# Recognition of a bacterial DUF2007 domain by a helical minibinder

Target sequence: MSELVLIKNFPNRAFAEQAQKVLEARQIPSVLKSPDTGIFGTSSVSVASGVDLYVDEENSQKAAELLNALYDGI

Starting binder sequence: PSKEEKIAFGKRMFDKHLAKVKKLPLSESKIIKLLKVIVKFFMKIMALVENDEEINADEEEKEFEEELDKLIAELQQ

Here is the predicted structure of the unmutated complex.
Amino acid sequence: MSELVLIKNFPNRAFAEQAQKVLEARQIPSVLKSPDTGIFGTSSVSVASGVDLYVDEENSQKAAELLNALYDGI
Amino acid sequence: PSKEEKIAFGKRMFDKHLAKVKKLPLSESKIIKLLKVIVKFFMKIMALVENDEEINADEEEKEFEEELDKLIAELQQ
Repeated sequence: MSELVLIKNFPNRAFAEQAQKVLEARQIPSVLKSPDTGIFGTSSVSVASGVDLYVDEENSQKAAELLNALYDGI
Repeated sequence: PSKEEKIAFGKRMFDKHLAKVKKLPLSESKIIKLLKVIVKFFMKIMALVENDEEINADEEEKEFEEELDKLIAELQQ
């Protein structure tokens, strides 16, 4: 059973979407997750911002190394 | 020209050149060098949008394509 691990948080959705396209081009499946919006009004007051990028654990080292090389300074 | 249109230009240029580069018969390390140029261009466009600066799409496209094509030729030697 594969597990998704967080490899990078992007403060800008456009960067996150483009990073996902880069991973797809290198044949690495990924998932973007937006932070909870607290839409029910009774959720925790803590809200994460930005967009999180997840990949399967088996690809995590390769994906992280690739994105760190490409998105230097993010 | 709206901020959304400037961002769409950047995304279009990114997608176009990513598709081109991923088909090249080059080693992974060489592909990464090309991807770095493409990502750097997108970051430039996003910075211009964030600073509410003008973008000359034709000039930016020309400079980017020249830089990318030059590097492709160099890596294929």

## The site

The target was a bacterial DUF2007 domain-containing protein, possibly a single domain of it. One helical stretch of the site presented Ala14, Phe15 and Val22 among the polar Glu17, Gln18, Lys21 and Arg26. Another supplied Leu66 and Leu70, followed by a loop bearing Tyr71, Asp72 and Ile74.

The 77-residue binder met this surface with two of its three helices. On helix 1, Lys11 and Asp15 formed salt bridges to the target's Glu17 and Lys21, while Phe14 and Leu18 made nonpolar contacts. Helix 2 laid a largely hydrophobic face, including Leu35, Val39, Phe42, Met43 and Met46, across the target's Leu70, Tyr71, Phe15 and Ala14.

All structures were computed rather than measured, and the effect of each swap was judged from how a predictive model rated the interface. Each variant was built on the best design so far and compared with it.

## The borders of the hydrophobic patch

The first variant, K36E on helix 2, was predicted to be harmful. Both lysine and glutamate rested against the target's Leu70, so no lost contact explained the result. The reversed charge may have been unwelcome near the target's acidic tail, or the shorter side chain may have covered the leucine less well.

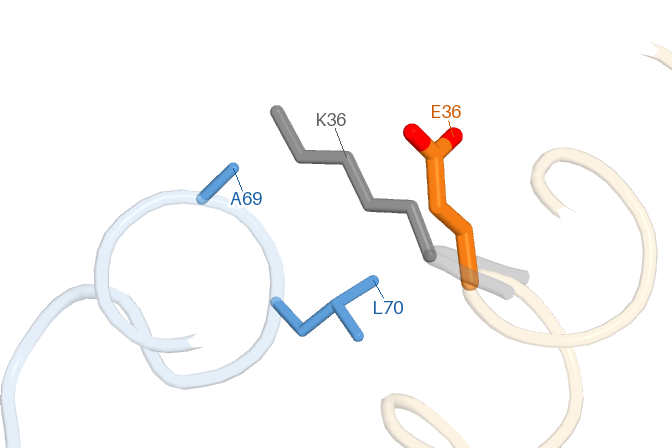
K36E beside the target's Ala69 and Leu70, with the old side chain in gray, the new one in orange and target residues in blue. The close-ups each come from a single predicted structure, whose polar contacts are dashed; only those that persist from model to model count as bonds in the text.

With D15E+M43P, the modelled interface deteriorated. Glu15 on helix 1 preserved the salt bridge to the target's Lys21. On helix 2, methionine had reached the target's Phe15 and Ile74, whereas proline reached only Phe15. Proline also lacks the backbone NH that a helix needs, making it the likelier culprit, although the swaps were not separated.

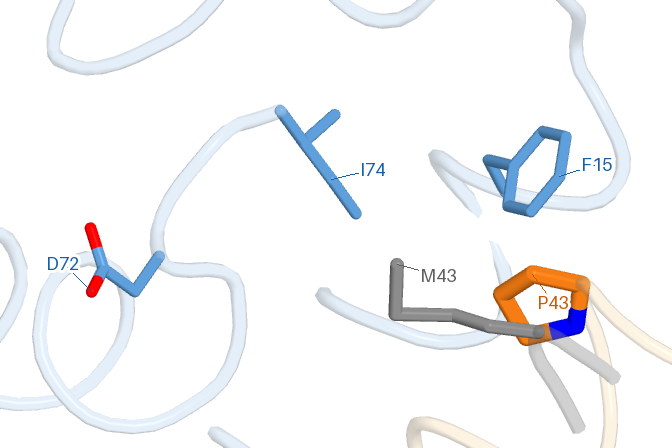
M43P with the target's Phe15, Asp72 and Ile74.

E28T, near the start of helix 2, was predicted to be harmless but no improvement, and was not kept. Glutamate had only grazed the target's Arg26, and threonine hydrogen-bonded to it. An exposed hydrogen bond competes with water, which may explain why this one earned nothing.

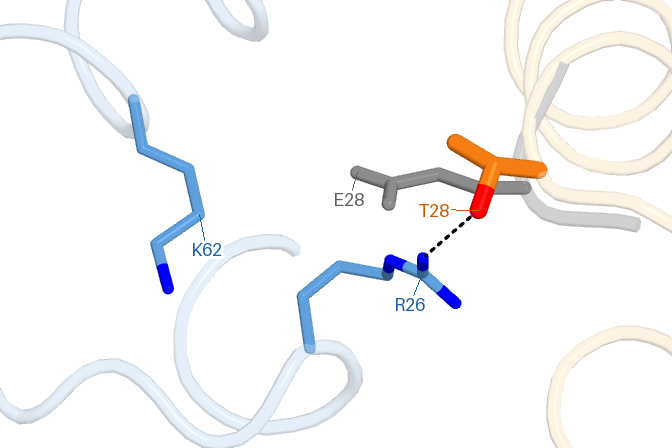
E28T with the target's Arg26 and Lys62.

One turn along, I32T improved the modelled interface and became the best design so far. Isoleucine had leaned on the target's Leu66. Threonine, also branched but smaller and polar, instead hydrogen-bonded to the target's Arg26, and the binder's Glu28 gained a backbone hydrogen bond with that arginine. This edge seemed to suit a small polar group better than a purely hydrophobic one.

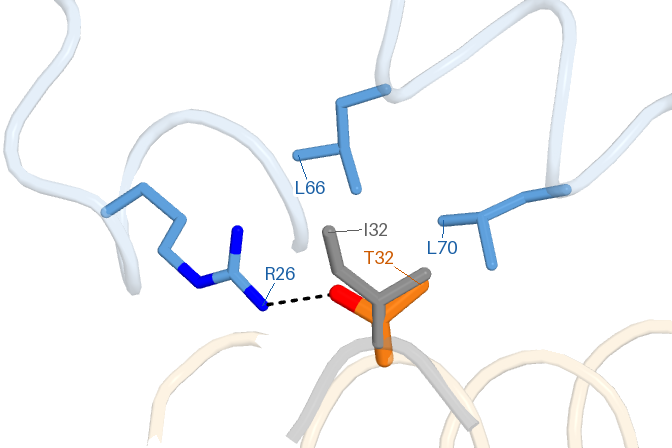
I32T with the target's Arg26, Leu66 and Leu70.

## The aromatic contacts and the charged rim

K22F, on helix 1, was predicted to be harmful. Lysine had touched the target's Ala25, and phenylalanine touched both Ala25 and Arg26. More contact was not enough, perhaps because the ring crowded an arginine already engaged by helix 2.

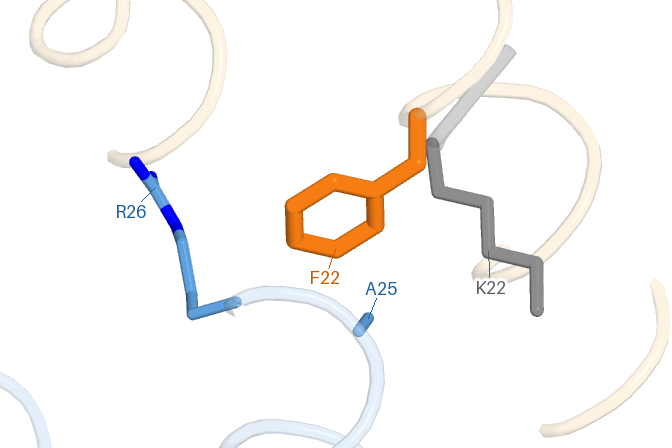
K22F with the target's Ala25 and Arg26.

The modelled interface deteriorated under F14H+K36E. On helix 1, Phe14 had covered the target's Gln18 and Val22; histidine hydrogen-bonded to Gln18 but no longer reached the valine. Glu36 again lay against the target's Leu70. Since K36E had been unfavorable alone, the cost of giving up the hydrophobic ring remained uncertain.

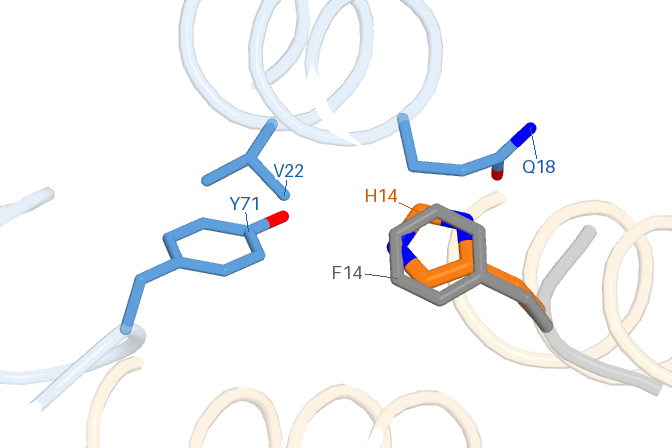
F14H with the target's Gln18, Val22 and Tyr71.

D15H+E28Y was predicted to be very harmful. Asp15 had paired with the target's Lys21, and Glu28 with Arg26, but the variant could not be placed reliably on the target, leaving no new contacts to interpret. Removing two acids that faced basic residues was a plausible cause, as was the added bulk.

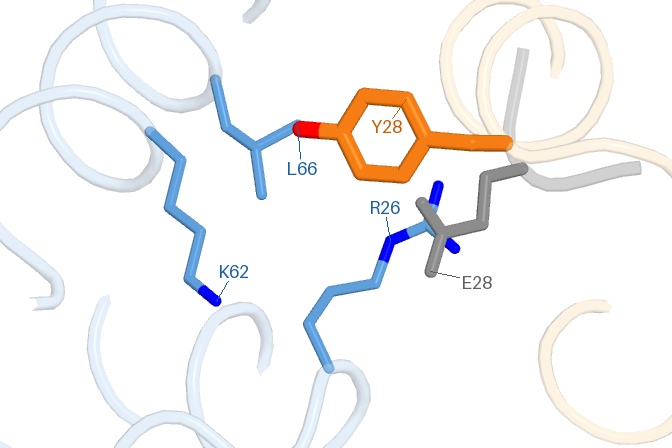
E28Y with the target's Arg26, Lys62 and Leu66.

For T32E+F42Y, both on helix 2, the modelled interface deteriorated sharply. Glu32 lay against the target's Leu66 and lacked threonine's hydrogen bond to Arg26. The binder's Glu28 also lost its backbone bond to that arginine, and Lys11 its contact with the target's Ala14. Tyr42 met the same target residues as phenylalanine had: Ala14, Phe15 and Gln18. Either a charge beside a leucine or a hydroxyl in a nonpolar patch could have been costly.

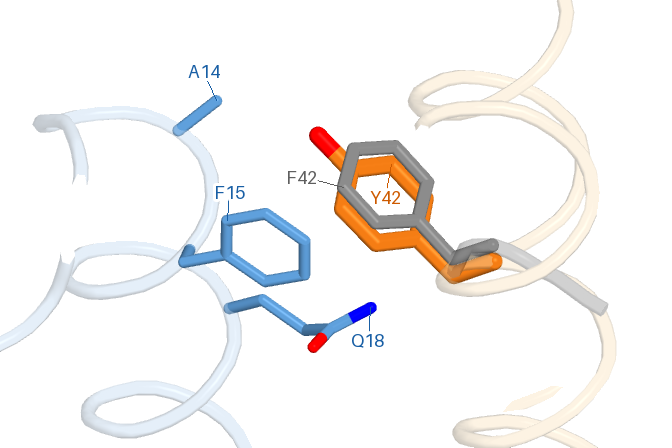
F42Y with the target's Ala14, Phe15 and Gln18.

D15N+K22E, both on helix 1, was predicted to be helpful, and both swaps were carried forward. Asn15 exchanged the salt bridge with the target's Lys21 for a hydrogen bond to Gln18, which the binder's Lys11 now also touched. Glu22 stayed beside the target's Ala25 and added a salt bridge to Arg26, while the binder's Glu28 traded its backbone bond for a salt bridge to the same arginine. Amide pairing and better charge complementarity were both reasonable explanations, and neither was isolated.

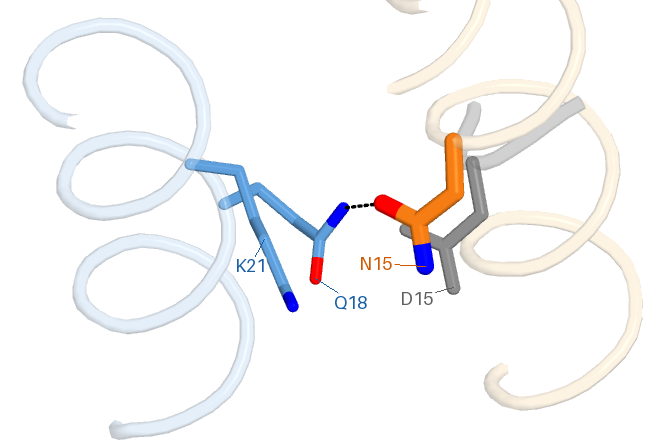
D15N with the target's Gln18 and Lys21.

## The target's loop and the binder's scaffold

E65D, on helix 3, was predicted to be very harmful. Neither acid held a steady contact with the target. Yet the binder's Asn15 moved from the target's Gln18 to Lys21, Lys11 left Gln18, and Thr32 lost its bond to Arg26. Aspartate favors helices less than glutamate and might have disturbed the bundle, but the link was unclear.

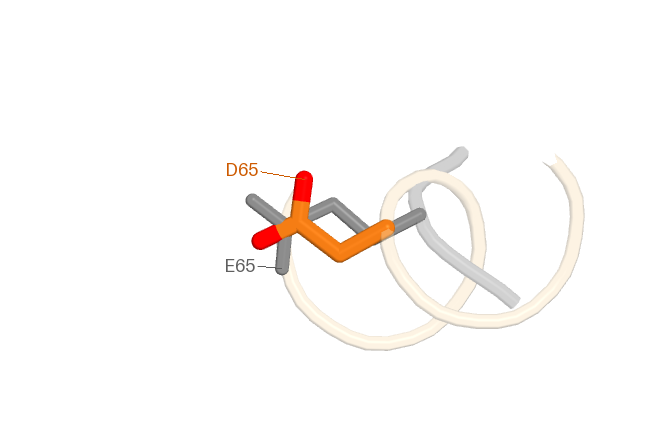
E65D, with no target residue close enough to be drawn.

The modelled interface improved with I31Y+M43K, both on helix 2, making this the best design so far. Ile31 had scarcely reached the target's Arg26, whereas tyrosine lay against it, as aromatic rings often do with arginine. Met43 had touched the target's Phe15 and Ile74. Lysine ran along Tyr71 and Ile74 and hydrogen-bonded to the backbone of Leu70 and Asp72, a good use of its hydrocarbon stem and charged tip where a helix ends in exposed carbonyls. The binder's Leu18 gained contact with the target's Ala25, although Glu22 and Thr32 lost their polar links to Arg26.

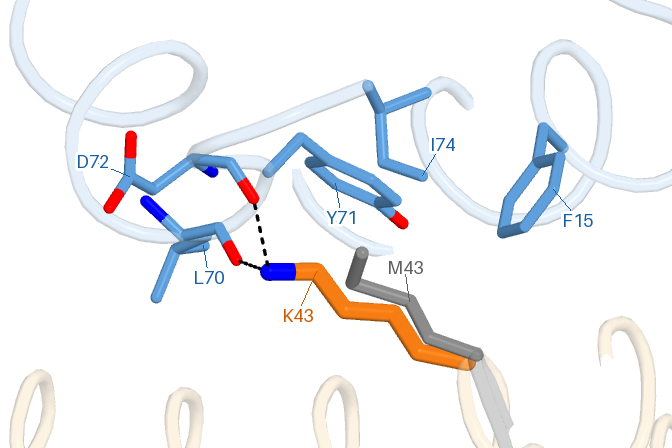
M43K with the target's Phe15, Leu70, Tyr71, Asp72 and Ile74.

A19P+K62R, on helices 1 and 3, made the modelled interface deteriorate severely. Neither position had a steady target contact before or after. However, the binder's Lys11 lost the target's Glu17 and Gln18, and Asn15 lost its bond to Gln18; new contacts from Phe14 and Lys43 did not compensate. Distortion of helix 1 by proline seemed likelier than harm from the conservative arginine.

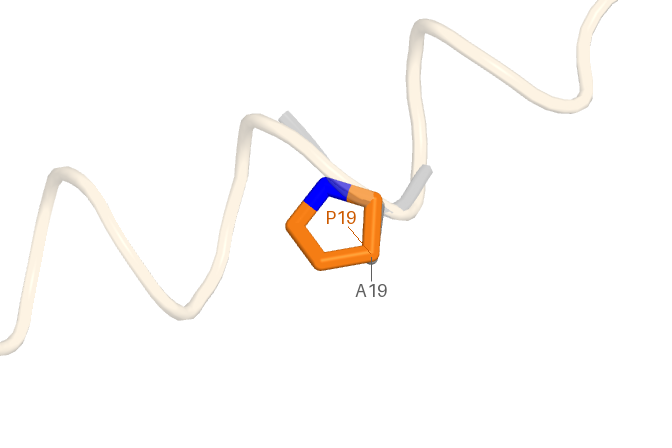
A19P, with no target residue near enough to show.

E60F+F64A, on helix 3, was predicted to be harmless and was not adopted. Old and new side chains alike lacked steady target contacts, which probably explained why such large changes in size mattered so little.

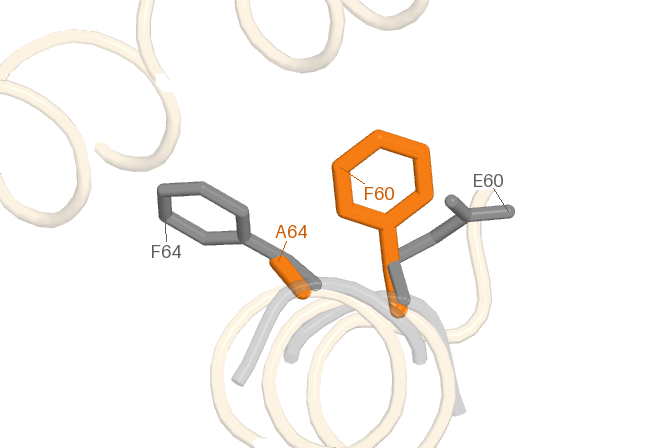
E60F+F64A, with no target residue within drawing range.

L48M+E74K, on helices 2 and 3, left the modelled interface essentially unchanged and was also set aside. Neither position engaged the target in either form, and the pair was tolerated despite including a charge reversal.

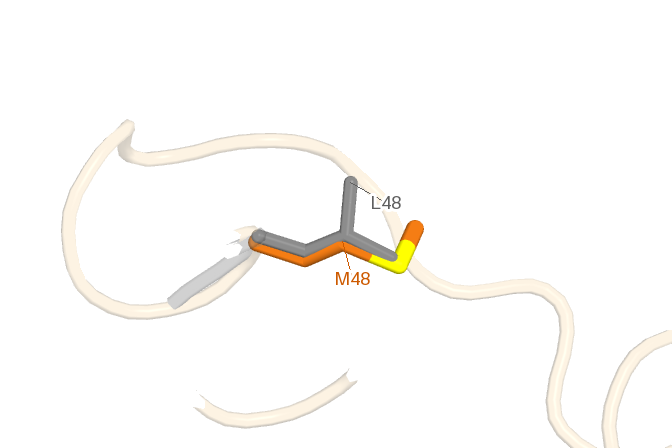
L48M, with no target residue close enough to appear.

## Around the target's Arg26

E28D+E54P was predicted to be very harmful. Asp28 kept the salt bridge to the target's Arg26 but lost glutamate's snug contact with it. Position 54, in a binder loop, had no steady target contact as either residue. The binder's Lys11 and Asn15 both let go of the target's Gln18.

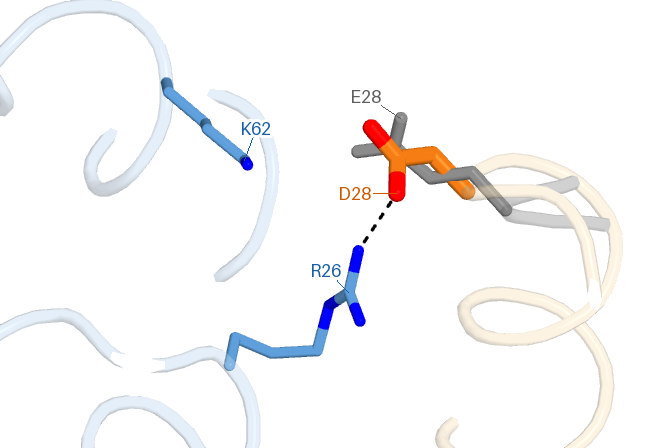
E28D, from E28D+E54P, with the target's Arg26 and Lys62.

With E28D alone, the modelled interface also deteriorated sharply, so the proline was not needed for the damage. The salt bridge again survived, and both contacts with the target's Gln18 again vanished. In this setting, the shorter acid may have reached Arg26 only by shifting the binder.

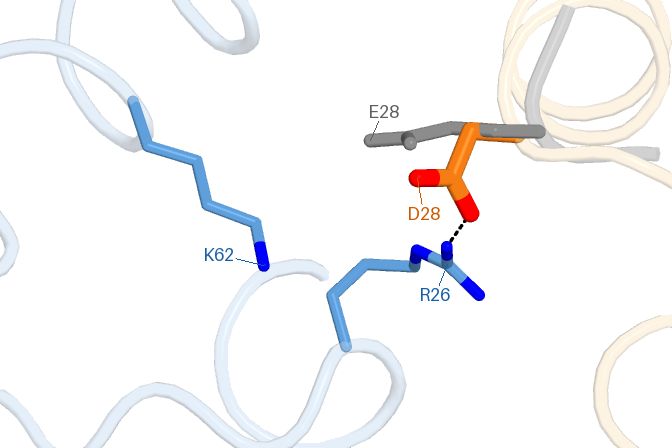
E28D alone, with the target's Arg26 and Lys62.

E66A, on helix 3, was predicted to be harmless, without a gain to justify keeping it. Neither side chain steadily touched the target, and alanine suits a helix well.

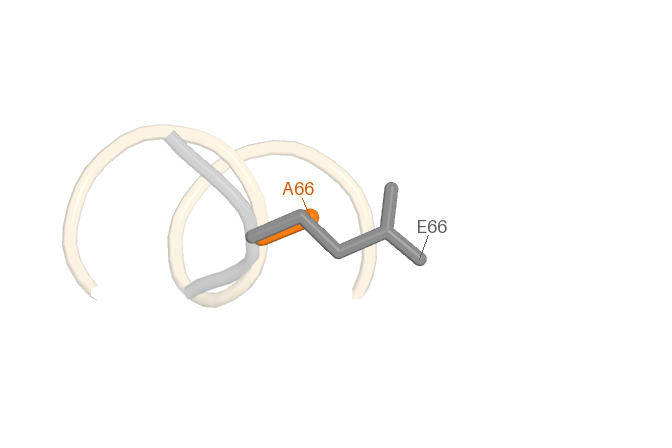
E66A, with no target residue nearby to draw.

M13L+Y31K left the modelled interface about level and was not retained. Position 13 on helix 1 stayed clear of the target, and Lys31 only brushed Arg26, which tyrosine had covered. The binder's Glu22 and Thr32 regained their links to that arginine as Glu28 lost its salt bridge, and Lys43 lost its bond to the target's Leu70. Tyrosine thus appeared replaceable, perhaps because other partners took over.

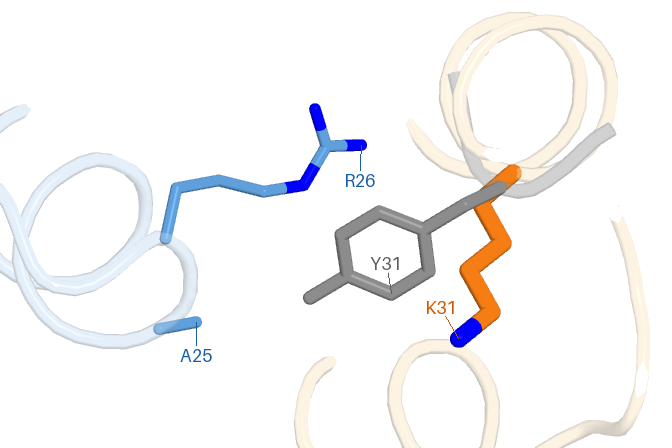
Y31K with the target's Ala25 and Arg26.

E28D+Y31K was predicted to be harmless, though no better than the best design so far. Asp28 touched the target's Arg26 without a salt bridge, and Lys31 hardly met it. Once more the binder's Glu22 and Thr32 bonded to the arginine, while Lys43 lost its bond to the target's Leu70. The penalty for aspartate therefore depended on its neighbor: removing the tyrosine may have freed Arg26 to take other partners.

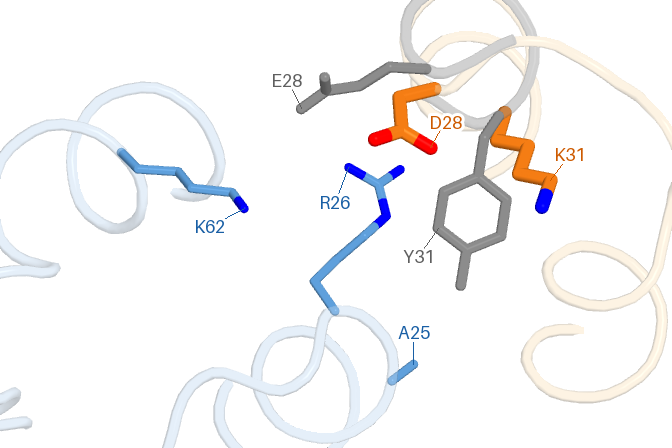
E28D+Y31K with the target's Ala25, Arg26 and Lys62.

## The assembled interface

The best design overall carried D15N+K22E+I31Y+I32T+M43K. Its interface was modelled with confidence and predicted to be far better than that of the starting design.

Final binder sequence: PSKEEKIAFGKRMFNKHLAKVEKLPLSESKYTKLLKVIVKFFKKIMALVENDEEINADEEEKEFEEELDKLIAELQQ

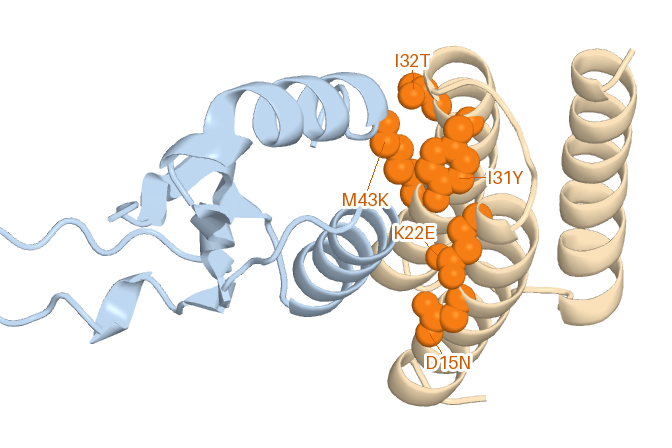
The final complex, with the target in pale blue, the binder in pale orange and the side chains that differ from the start as orange spheres.

## What the target wants from a binder

The predictions favored designs with a hydrophobic center: binder Phe14 over the target's Val22, Leu18 against Lys21 and Ala25, Leu35 and Val39 over Leu70, and Phe42 and Met46 over Ala14 and Phe15. Most of these positions were never varied, so their roles rested on modelled contacts.

Around that center, the favored design used polar side chains of suitable reach. Binder Lys11 paired with the target's Glu17, Lys43 bonded to the backbone around the loop, and lysine outperformed glutamate at position 36. Asn15 bonded to the target's Gln18, a link lost in several of the poorest variants. The target's Arg26 accepted either binder Glu28 with Tyr31 or a network involving Glu22 and Thr32, so these positions were best considered together.

The predictions argued against phenylalanine at binder position 22, aspartate at 28 beside Tyr31 and, less directly, proline within the contacting helices. They also disfavored aspartate at 65, a reminder that a conservative swap away from the site can still alter a modelled interface.